User: The target is a cupin domain protein from an unclassified Spirochaetota bacterium, annotated as an (S)-ureidoglycine aminohydrolase, and this may be just one domain of it. The binder is an antibody Fv, numbered sequentially along each chain.

Target sequence: MDRISVEKLNRGEREVKGIDTWDIWEKEPSEFDWSYVDEEHCYIIEGLARIETADGTVEIKKGDYVVFPVGLKCKWKVIKRIKKYFRFE

Starting heavy and light chains: VH: QVQLVQSGAEVKKPGSSVKVSCEASGVSLLSYAYSWVRQAPGQGLEWMGGIILIFDTTNYAQKFQGRVTITADGLTSTVYMELSRLRSEDTAVYFCARRPVTPGGISSKNAIWGQGTMVTVSA VL: DIQMTQSPSSLSASVGDRVTITCRASQSISKYLNWYQQKPGKAPSLLIFSASSLQSGVPSRFSGSGSGTDFTLTISSLQPEDFATYYCQQGYDYRLTFGQGTKVEIK

Backbone model:
Amino acid sequence: MDRISVEKLNRGEREVKGIDTWDIWEKEPSEFDWSYVDEEHCYIIEGLARIETADGTVEIKKGDYVVFPVGLKCKWKVIKRIKKYFRFE
Amino acid sequence: QVQLVQSGAEVKKPGSSVKVSCEASGVSLLSYAYSWVRQAPGQGLEWMGGIILIFDTTNYAQKFQGRVTITADGLTSTVYMELSRLRSEDTAVYFCARRPVTPGGISSKNAIWGQGTMVTVSA
Amino acid sequence: DIQMTQSPSSLSASVGDRVTITCRASQSISKYLNWYQQKPGKAPSLLIFSASSLQSGVPSRFSGSGSGTDFTLTISSLQPEDFATYYCQQGYDYRLTFGQGTKVEIK
């Protein structure tokens, strides 16, 4: 089981991926459990969340490119209203 | 660029059943909720029911409970709607649509729609 | 189930007019309200999501507002291609519950 990947992408990389054409998700501060059955790729437009996993907690925030691997079980903690582009792969 | 392609138009007699398919292009994915929505000539959009693939759960509008069955084939990314005991008022265009299932449950997500399938019920 | 009530059911307008359509939900749906445009023989096309966010490719003359139970779609200067039927749709749960529609016709 792979871990959550967090990185920054330069503008060229974001353009090649077509991130601005992806679906959008927004959420107010809240907590919820989630289990990934498809790999999720997302780019955080604004906000802050902490993702608790069996391997520890990962913080994600504005400007992060994040990959949630298949099989990941986690608890999302949205700290500041979050908005992201996303798609499943 | 994902497209939902529905099966072709059908002409049916009262009392029979119809099964409409909706196939998603591309990789088979489970993080979607599919809905079936119909529109009779000159009428509004009417939600019939849906299936949430990730949870393998179905929900039906009360009006259609007992007549509609929605199923999915995850291997082919195809969702089906079967409507039984057809009557003339079931004449409509039937649309499938899907939305991503997102963490936290509630999302302001746009649906991707199929092209629609005309079902005509006449003697 | 959440009920969506749209007003008016139809209206007549001229090119250049400002058009306002309202939608009321039977319970609070926060900002989870979408607006769709539909032309005859076509599937509905998304205009506005999350009450006020413009879908990619939609002209800026379309705008949405509201939260909770009361929502508004505004077309600031009606164009010939805007004569269509408009639907609000709640996005609060996975049901696609629609208002009854508003037909916008040429005067």

What does the site look like?

Advisor: It is mostly strands, rich in aromatics such as W25, F32, W34, F86 and F88, with acidic D23, E26 and loop residue D38 alongside. Every structure and binding outcome discussed here is computed, not measured.

User: The starting design is the incumbent. How does a candidate with heavy S31N in CDR-H1, plus T102P and G104H in CDR-H3, compare?

Advisor: It scores far below the incumbent, with no reliable pose. Originally, heavy S31 hydrogen-bonds to target D38, heavy T102 to W25, and the heavy G104 backbone to K27. All three bonds are put at risk, so no single mutation can be blamed.

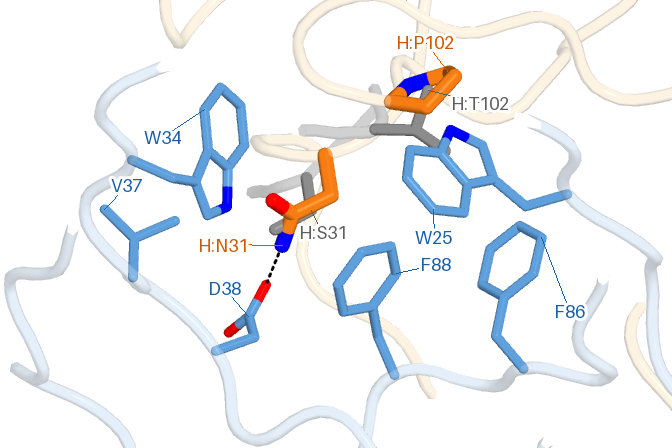
Heavy S31N and T102P near target W25, D38 and F88, with old side chains gray, new ones orange and target residues blue. Throughout, dashed lines are the polar contacts of just the one model drawn; some don't hold up in repeat predictions, and the text doesn't count them.

User: What about heavy L29F, in CDR-H1?

Advisor: The predicted effect is negative. The leucine rests against target D38, F88 and E89, whereas phenylalanine only grazes D38. The rigid ring probably fits this spot less well.

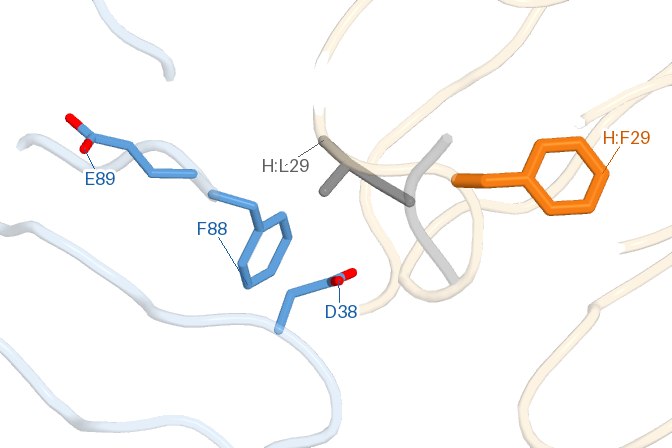
Heavy L29F with target D38, F88 and E89.

User: And heavy K109V with N110H, in CDR-H3?

Advisor: That pair comes out far behind in the prediction. Heavy K109 lies against target D23, which heavy N110 just brushes. Removing a positive charge beside an aspartate may hurt, but the candidate has no dependable pose to check.

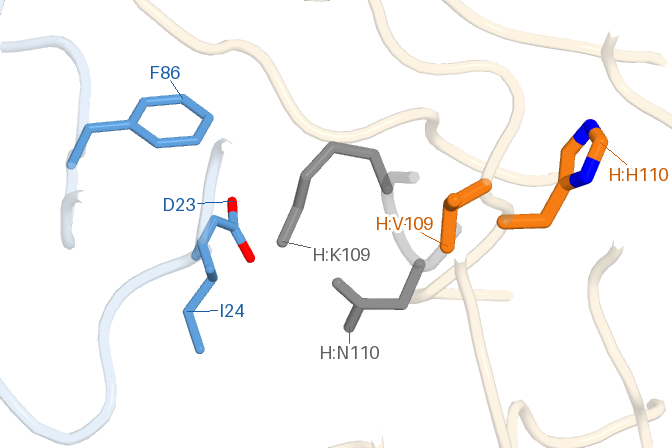
Heavy K109V and N110H overlaid on the incumbent's pose, near target D23 and I24.

User: How do heavy L29Y and S31G fare?

Advisor: They are predicted to impair binding severely, and the placement becomes uncertain. Glycine lacks the hydroxyl that serine offers target D38, while tyrosine puts another ring where phenylalanine fared poorly. Either could contribute.

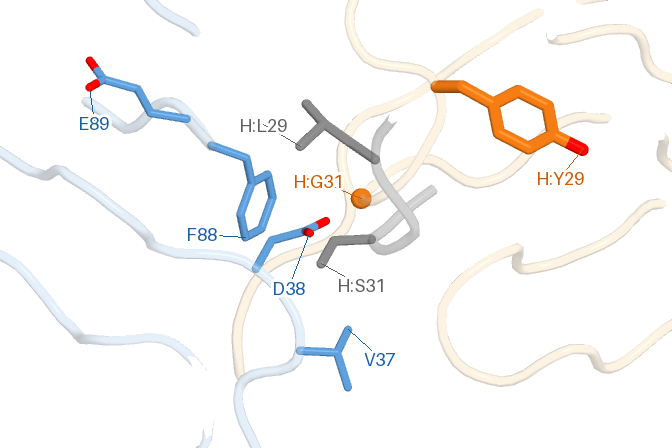
Heavy L29Y and S31G with target D38, F88 and E89.

User: Suppose the mutations are heavy S31Y and G104N?

Advisor: Predicted affinity is much lower, again without a trustworthy pose. Tyrosine may be too large for the serine's place beside target D38 and F88, and asparagine may restrict the backbone that reaches K27.

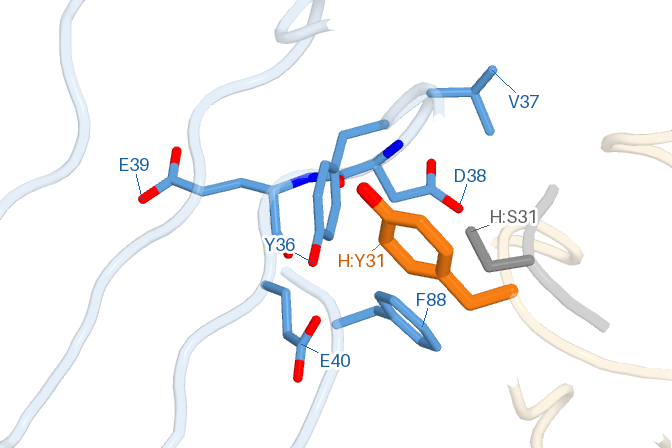
Heavy S31Y overlaid on the incumbent's pose, near target D38 and F88.

User: What happens with heavy S31N, G104F and K109R?

Advisor: The predicted effect is strongly negative. Arginine preserves the positive charge near target D23, while the other mutations replace partners of D38 and K27. With no convincing complex, their effects cannot be separated.

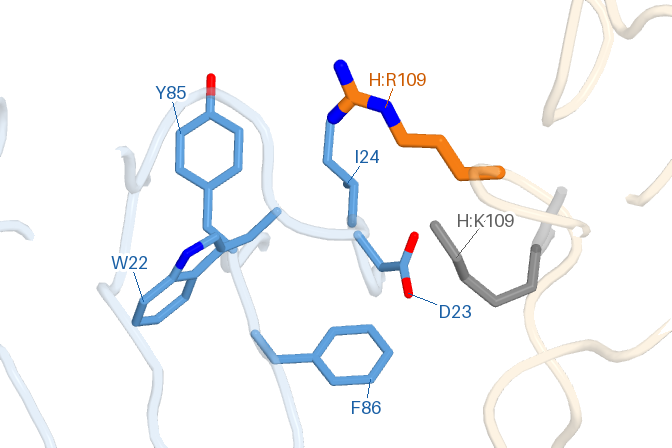
Heavy K109R overlaid on the incumbent's pose, near target W22, D23 and I24.

User: And heavy S31F with V101L?

Advisor: This candidate scores far below the incumbent and cannot be placed with confidence. Phenylalanine has no side-chain hydrogen bond to offer target D38, and leucine enlarges a CDR-H3 residue already against W34. Lost bonding and crowding are both plausible.

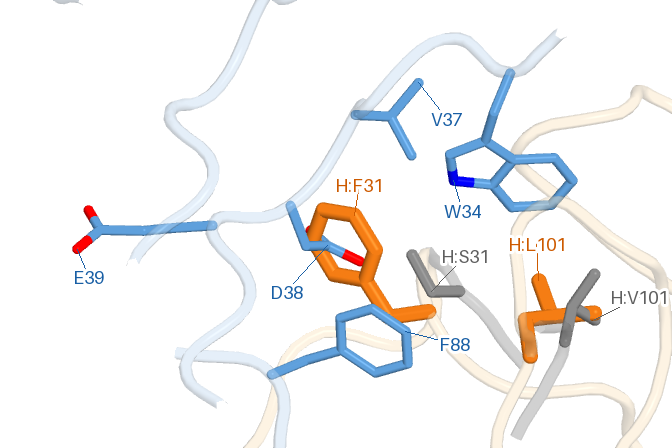
Heavy S31F and V101L overlaid on the incumbent's pose, near target W34 and D38.

User: What does heavy T102M do alone?

Advisor: It is predicted to improve binding, and this candidate becomes the incumbent. Threonine's hydrogen bond to target W25 goes, but methionine keeps the packing against W25 and F86 and reaches F88 too. A long, flexible, nonpolar side chain seems to suit these aromatics. Meanwhile, a backbone hydrogen bond to W25 passes from heavy P103 to I106.

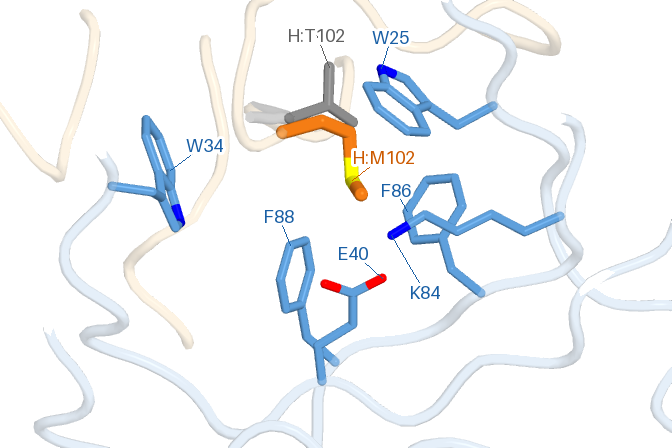
Heavy T102M among target W25, F86 and F88.

User: On that background, what about heavy S107V and K109R?

Advisor: The pair comes out ahead in the prediction and is carried forward. Serine hardly meets target W25, whereas valine lies against I24 and takes over the backbone pairing with it from heavy K109. Arginine hydrogen-bonds to the D20 backbone, contacts T21, D23 and I24, and bonds to D23 through its own backbone.

Valine's liking for extended conformations may help CDR-H3 align with this strand, though neither mutation is isolated. Heavy V101 loses its W34 contact, and heavy I106 its bond to W25.

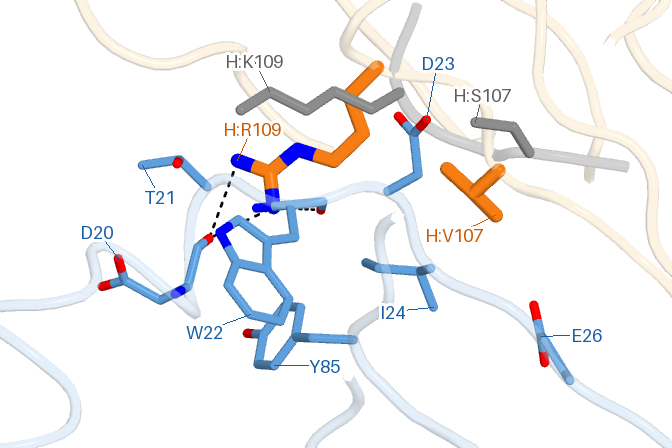
Heavy S107V and K109R near target D20, T21, D23 and I24, with the old binder overlaid on the new pose.

User: How about heavy L30G, D56G and G105Y, one in each heavy CDR?

Advisor: Predicted affinity is higher, making this the incumbent. Heavy position 30 gives up a backbone hydrogen bond to target D38, position 56 has no lasting contact either way, and position 105 keeps its backbone pairing with E26. Those contacts do not explain the gain.

Elsewhere, heavy L29 loses its packing, while heavy Y32, M102 and I106 gain contacts with target F88, F32 and W25, respectively. The loops may settle better onto the aromatics.

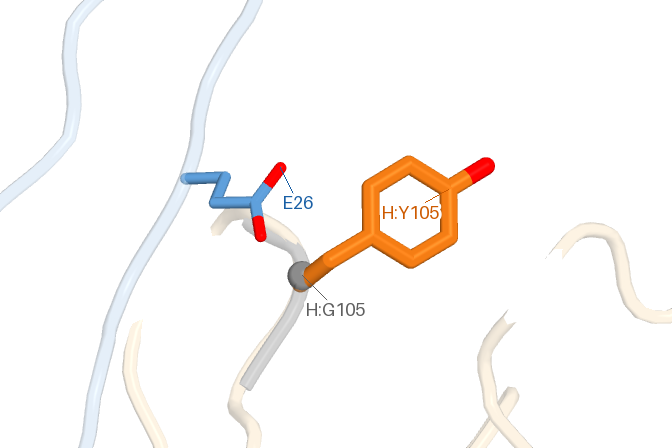
Heavy G105Y beside target E26.

User: What comes of heavy G30D, P100G and P103N?

Advisor: They are predicted to impair binding greatly, leaving no credible pose. In the incumbent, heavy P100 sits against target F86 and F88, and heavy P103 against F32 and W34. Replacing both prolines probably costs packing and loop stiffness, and the new aspartate might repel target D38.

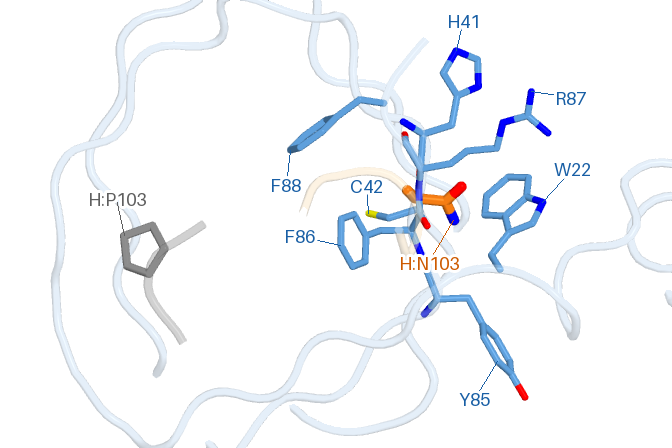
Heavy P103N overlaid on the incumbent's pose, with target Y85, F86 and F88 drawn.

User: And heavy M102P with Y105G?

Advisor: That candidate falls far behind in the prediction. The methionine now spans target W25, F32, W34 and W76, whereas proline reaches only W25 and F86. The backbone pairings of heavy 105 with E26 and heavy V107 with I24 both vanish. New contacts from heavy P103 and S108 apparently cannot compensate.

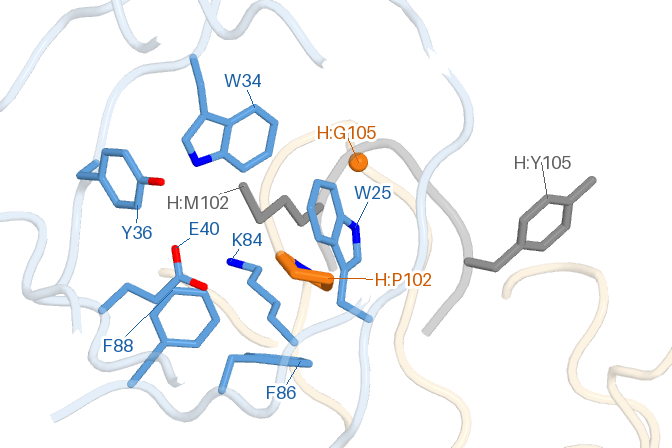
Heavy M102P and Y105G with target W25, W34 and F86.

User: What is the effect of heavy V107W and N110K?

Advisor: The predicted effect is negative, and large. Tryptophan keeps the pairing and packing with target I24 and adds contact with E26. Lysine loses the asparagine's side-chain hydrogen bonds to D23 and the T21 backbone. That suggests a short amide serves better here than a positive charge, although the tryptophan's bulk could also be responsible.

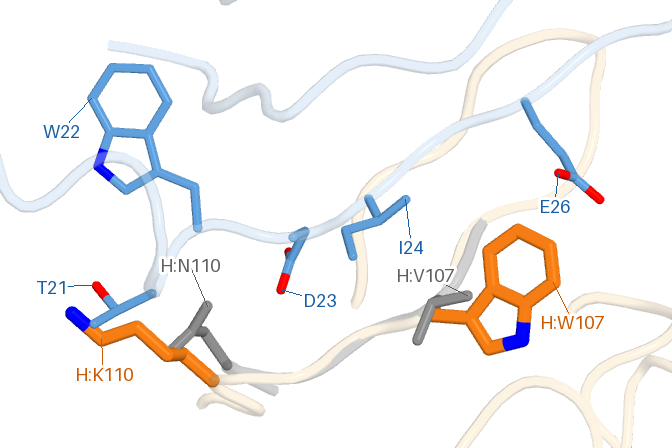
Heavy V107W and N110K along target T21, D23, I24 and E26.

User: How do heavy G30Y, S31I and N110H compare?

Advisor: They score far below the incumbent, and the binding mode is unresolved. Isoleucine cannot replace the serine's side-chain bond to target D38, histidine may not reproduce the bonds to T21 and D23, and tyrosine adds bulk near V37. Any of these could matter.

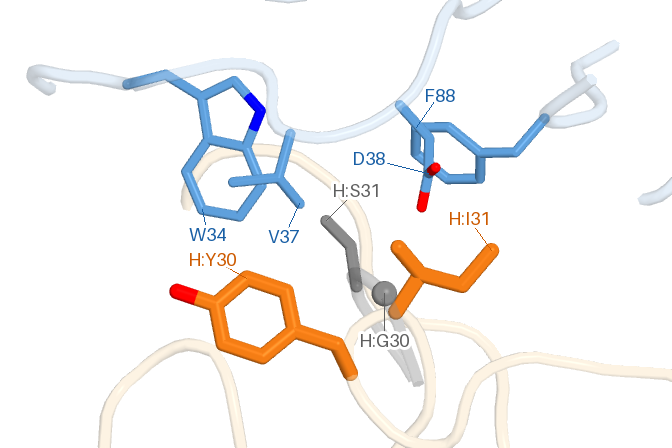
Heavy G30Y and S31I near target V37, D38 and F88.

User: What if heavy M102T and Y105G restore those two starting residues?

Advisor: Predicted affinity is far lower. Threonine touches only target W25, glycine scarcely meets W25 or E26, and heavy V107 loses its hold on I24, although heavy S28 gains a bond to D38. Glycine at 105 does pair with E26 in an earlier incumbent carrying M102, so losing the methionine is the likelier cause.

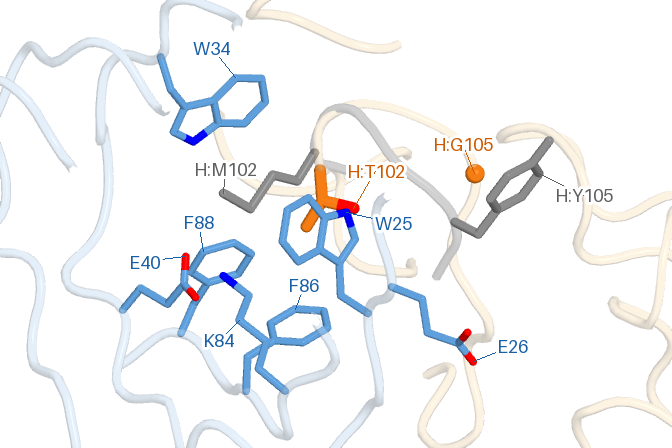
Heavy M102T and Y105G with target W25, E26 and W34.

User: And heavy Y105S by itself?

Advisor: The predicted effect is about neutral, and the incumbent stays. Serine makes the same backbone pairing with target E26, which suggests the tyrosine ring adds little.

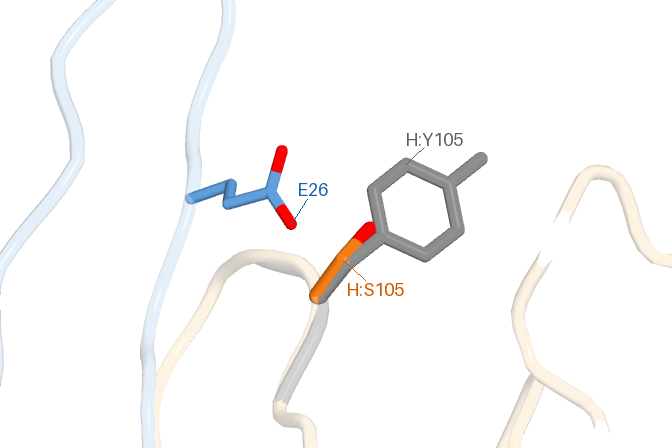
Heavy Y105S beside target E26.

User: What about heavy Y32I with P100R?

Advisor: This pair comes out behind in the prediction. Arginine keeps the contacts with target F86 and F88 and forms a salt bridge with D38. However, isoleucine loses the tyrosine's contact with F88, and heavy S31 loses both its F88 contact and its side-chain bond to D38. The salt bridge may merely displace a useful partner.

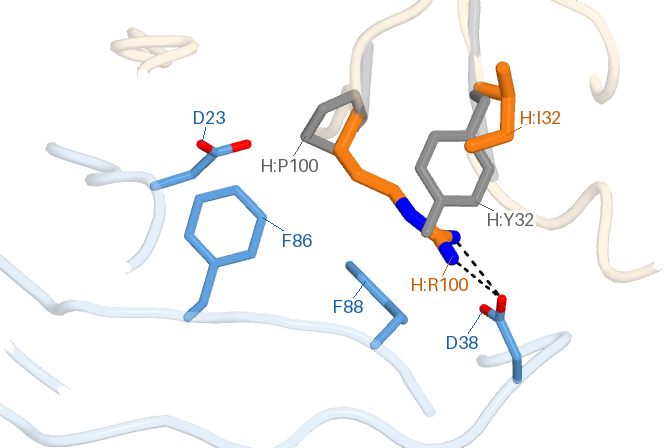
Heavy Y32I and P100R near target D38, F86 and F88.

User: Which design is best overall?

Advisor: It is the incumbent carrying heavy L30G, D56G, T102M, G105Y, S107V and K109R, with the light chain unchanged. Its predicted affinity is far higher than the starting design's, and its interface is modelled with confidence.

Its sequences: VH: QVQLVQSGAEVKKPGSSVKVSCEASGVSLGSYAYSWVRQAPGQGLEWMGGIILIFGTTNYAQKFQGRVTITADGLTSTVYMELSRLRSEDTAVYFCARRPVMPGYIVSRNAIWGQGTMVTVSA VL: DIQMTQSPSSLSASVGDRVTITCRASQSISKYLNWYQQKPGKAPSLLIFSASSLQSGVPSRFSGSGSGTDFTLTISSLQPEDFATYYCQQGYDYRLTFGQGTKVEIK

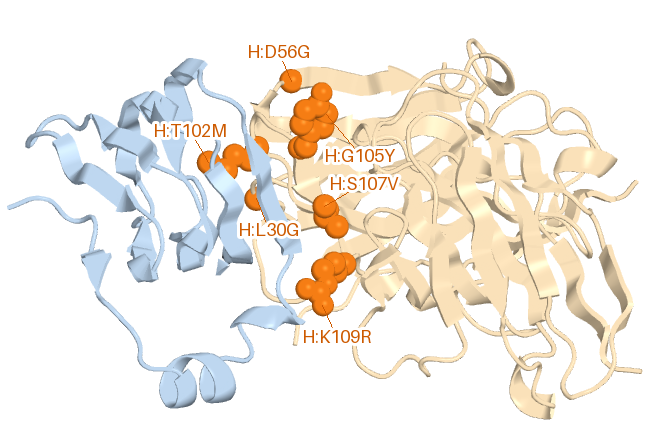
The whole final complex, with the target pale blue, the binder pale orange and side chains that differ from the start as orange spheres.

User: So what does this target want from a binder?

Advisor: The predictions favor nonpolar coverage of its aromatics. Long, flexible heavy M102 has the clearest support, lying against target W25, F32, W34 and W76. Heavy P100, P103 and I106 add packing from CDR-H3, heavy I54 and F55 cover W34, and heavy Y32 meets F88.

They also favor hydrogen bonds along target D20 to E26. Heavy V107 pairs with I24, and heavy 105 with E26, where tyrosine and serine do about equally well. Heavy R109 reaches the D20 and W22 backbones, and the amide of heavy N110 bonds to T21 and D23. Light K31 and Y32 add a salt bridge and a hydrogen bond to E26, though K31 also sits near the like-charged target K83.

At target D38, the predictions favor keeping small, polar heavy S31. Every candidate replacing it loses a reliable pose, albeit always alongside other mutations. They argue against a ring at heavy 29 in the starting design and, less certainly because the mutations come in groups, against shortening M102, replacing N110 or G104, or removing the CDR-H3 prolines.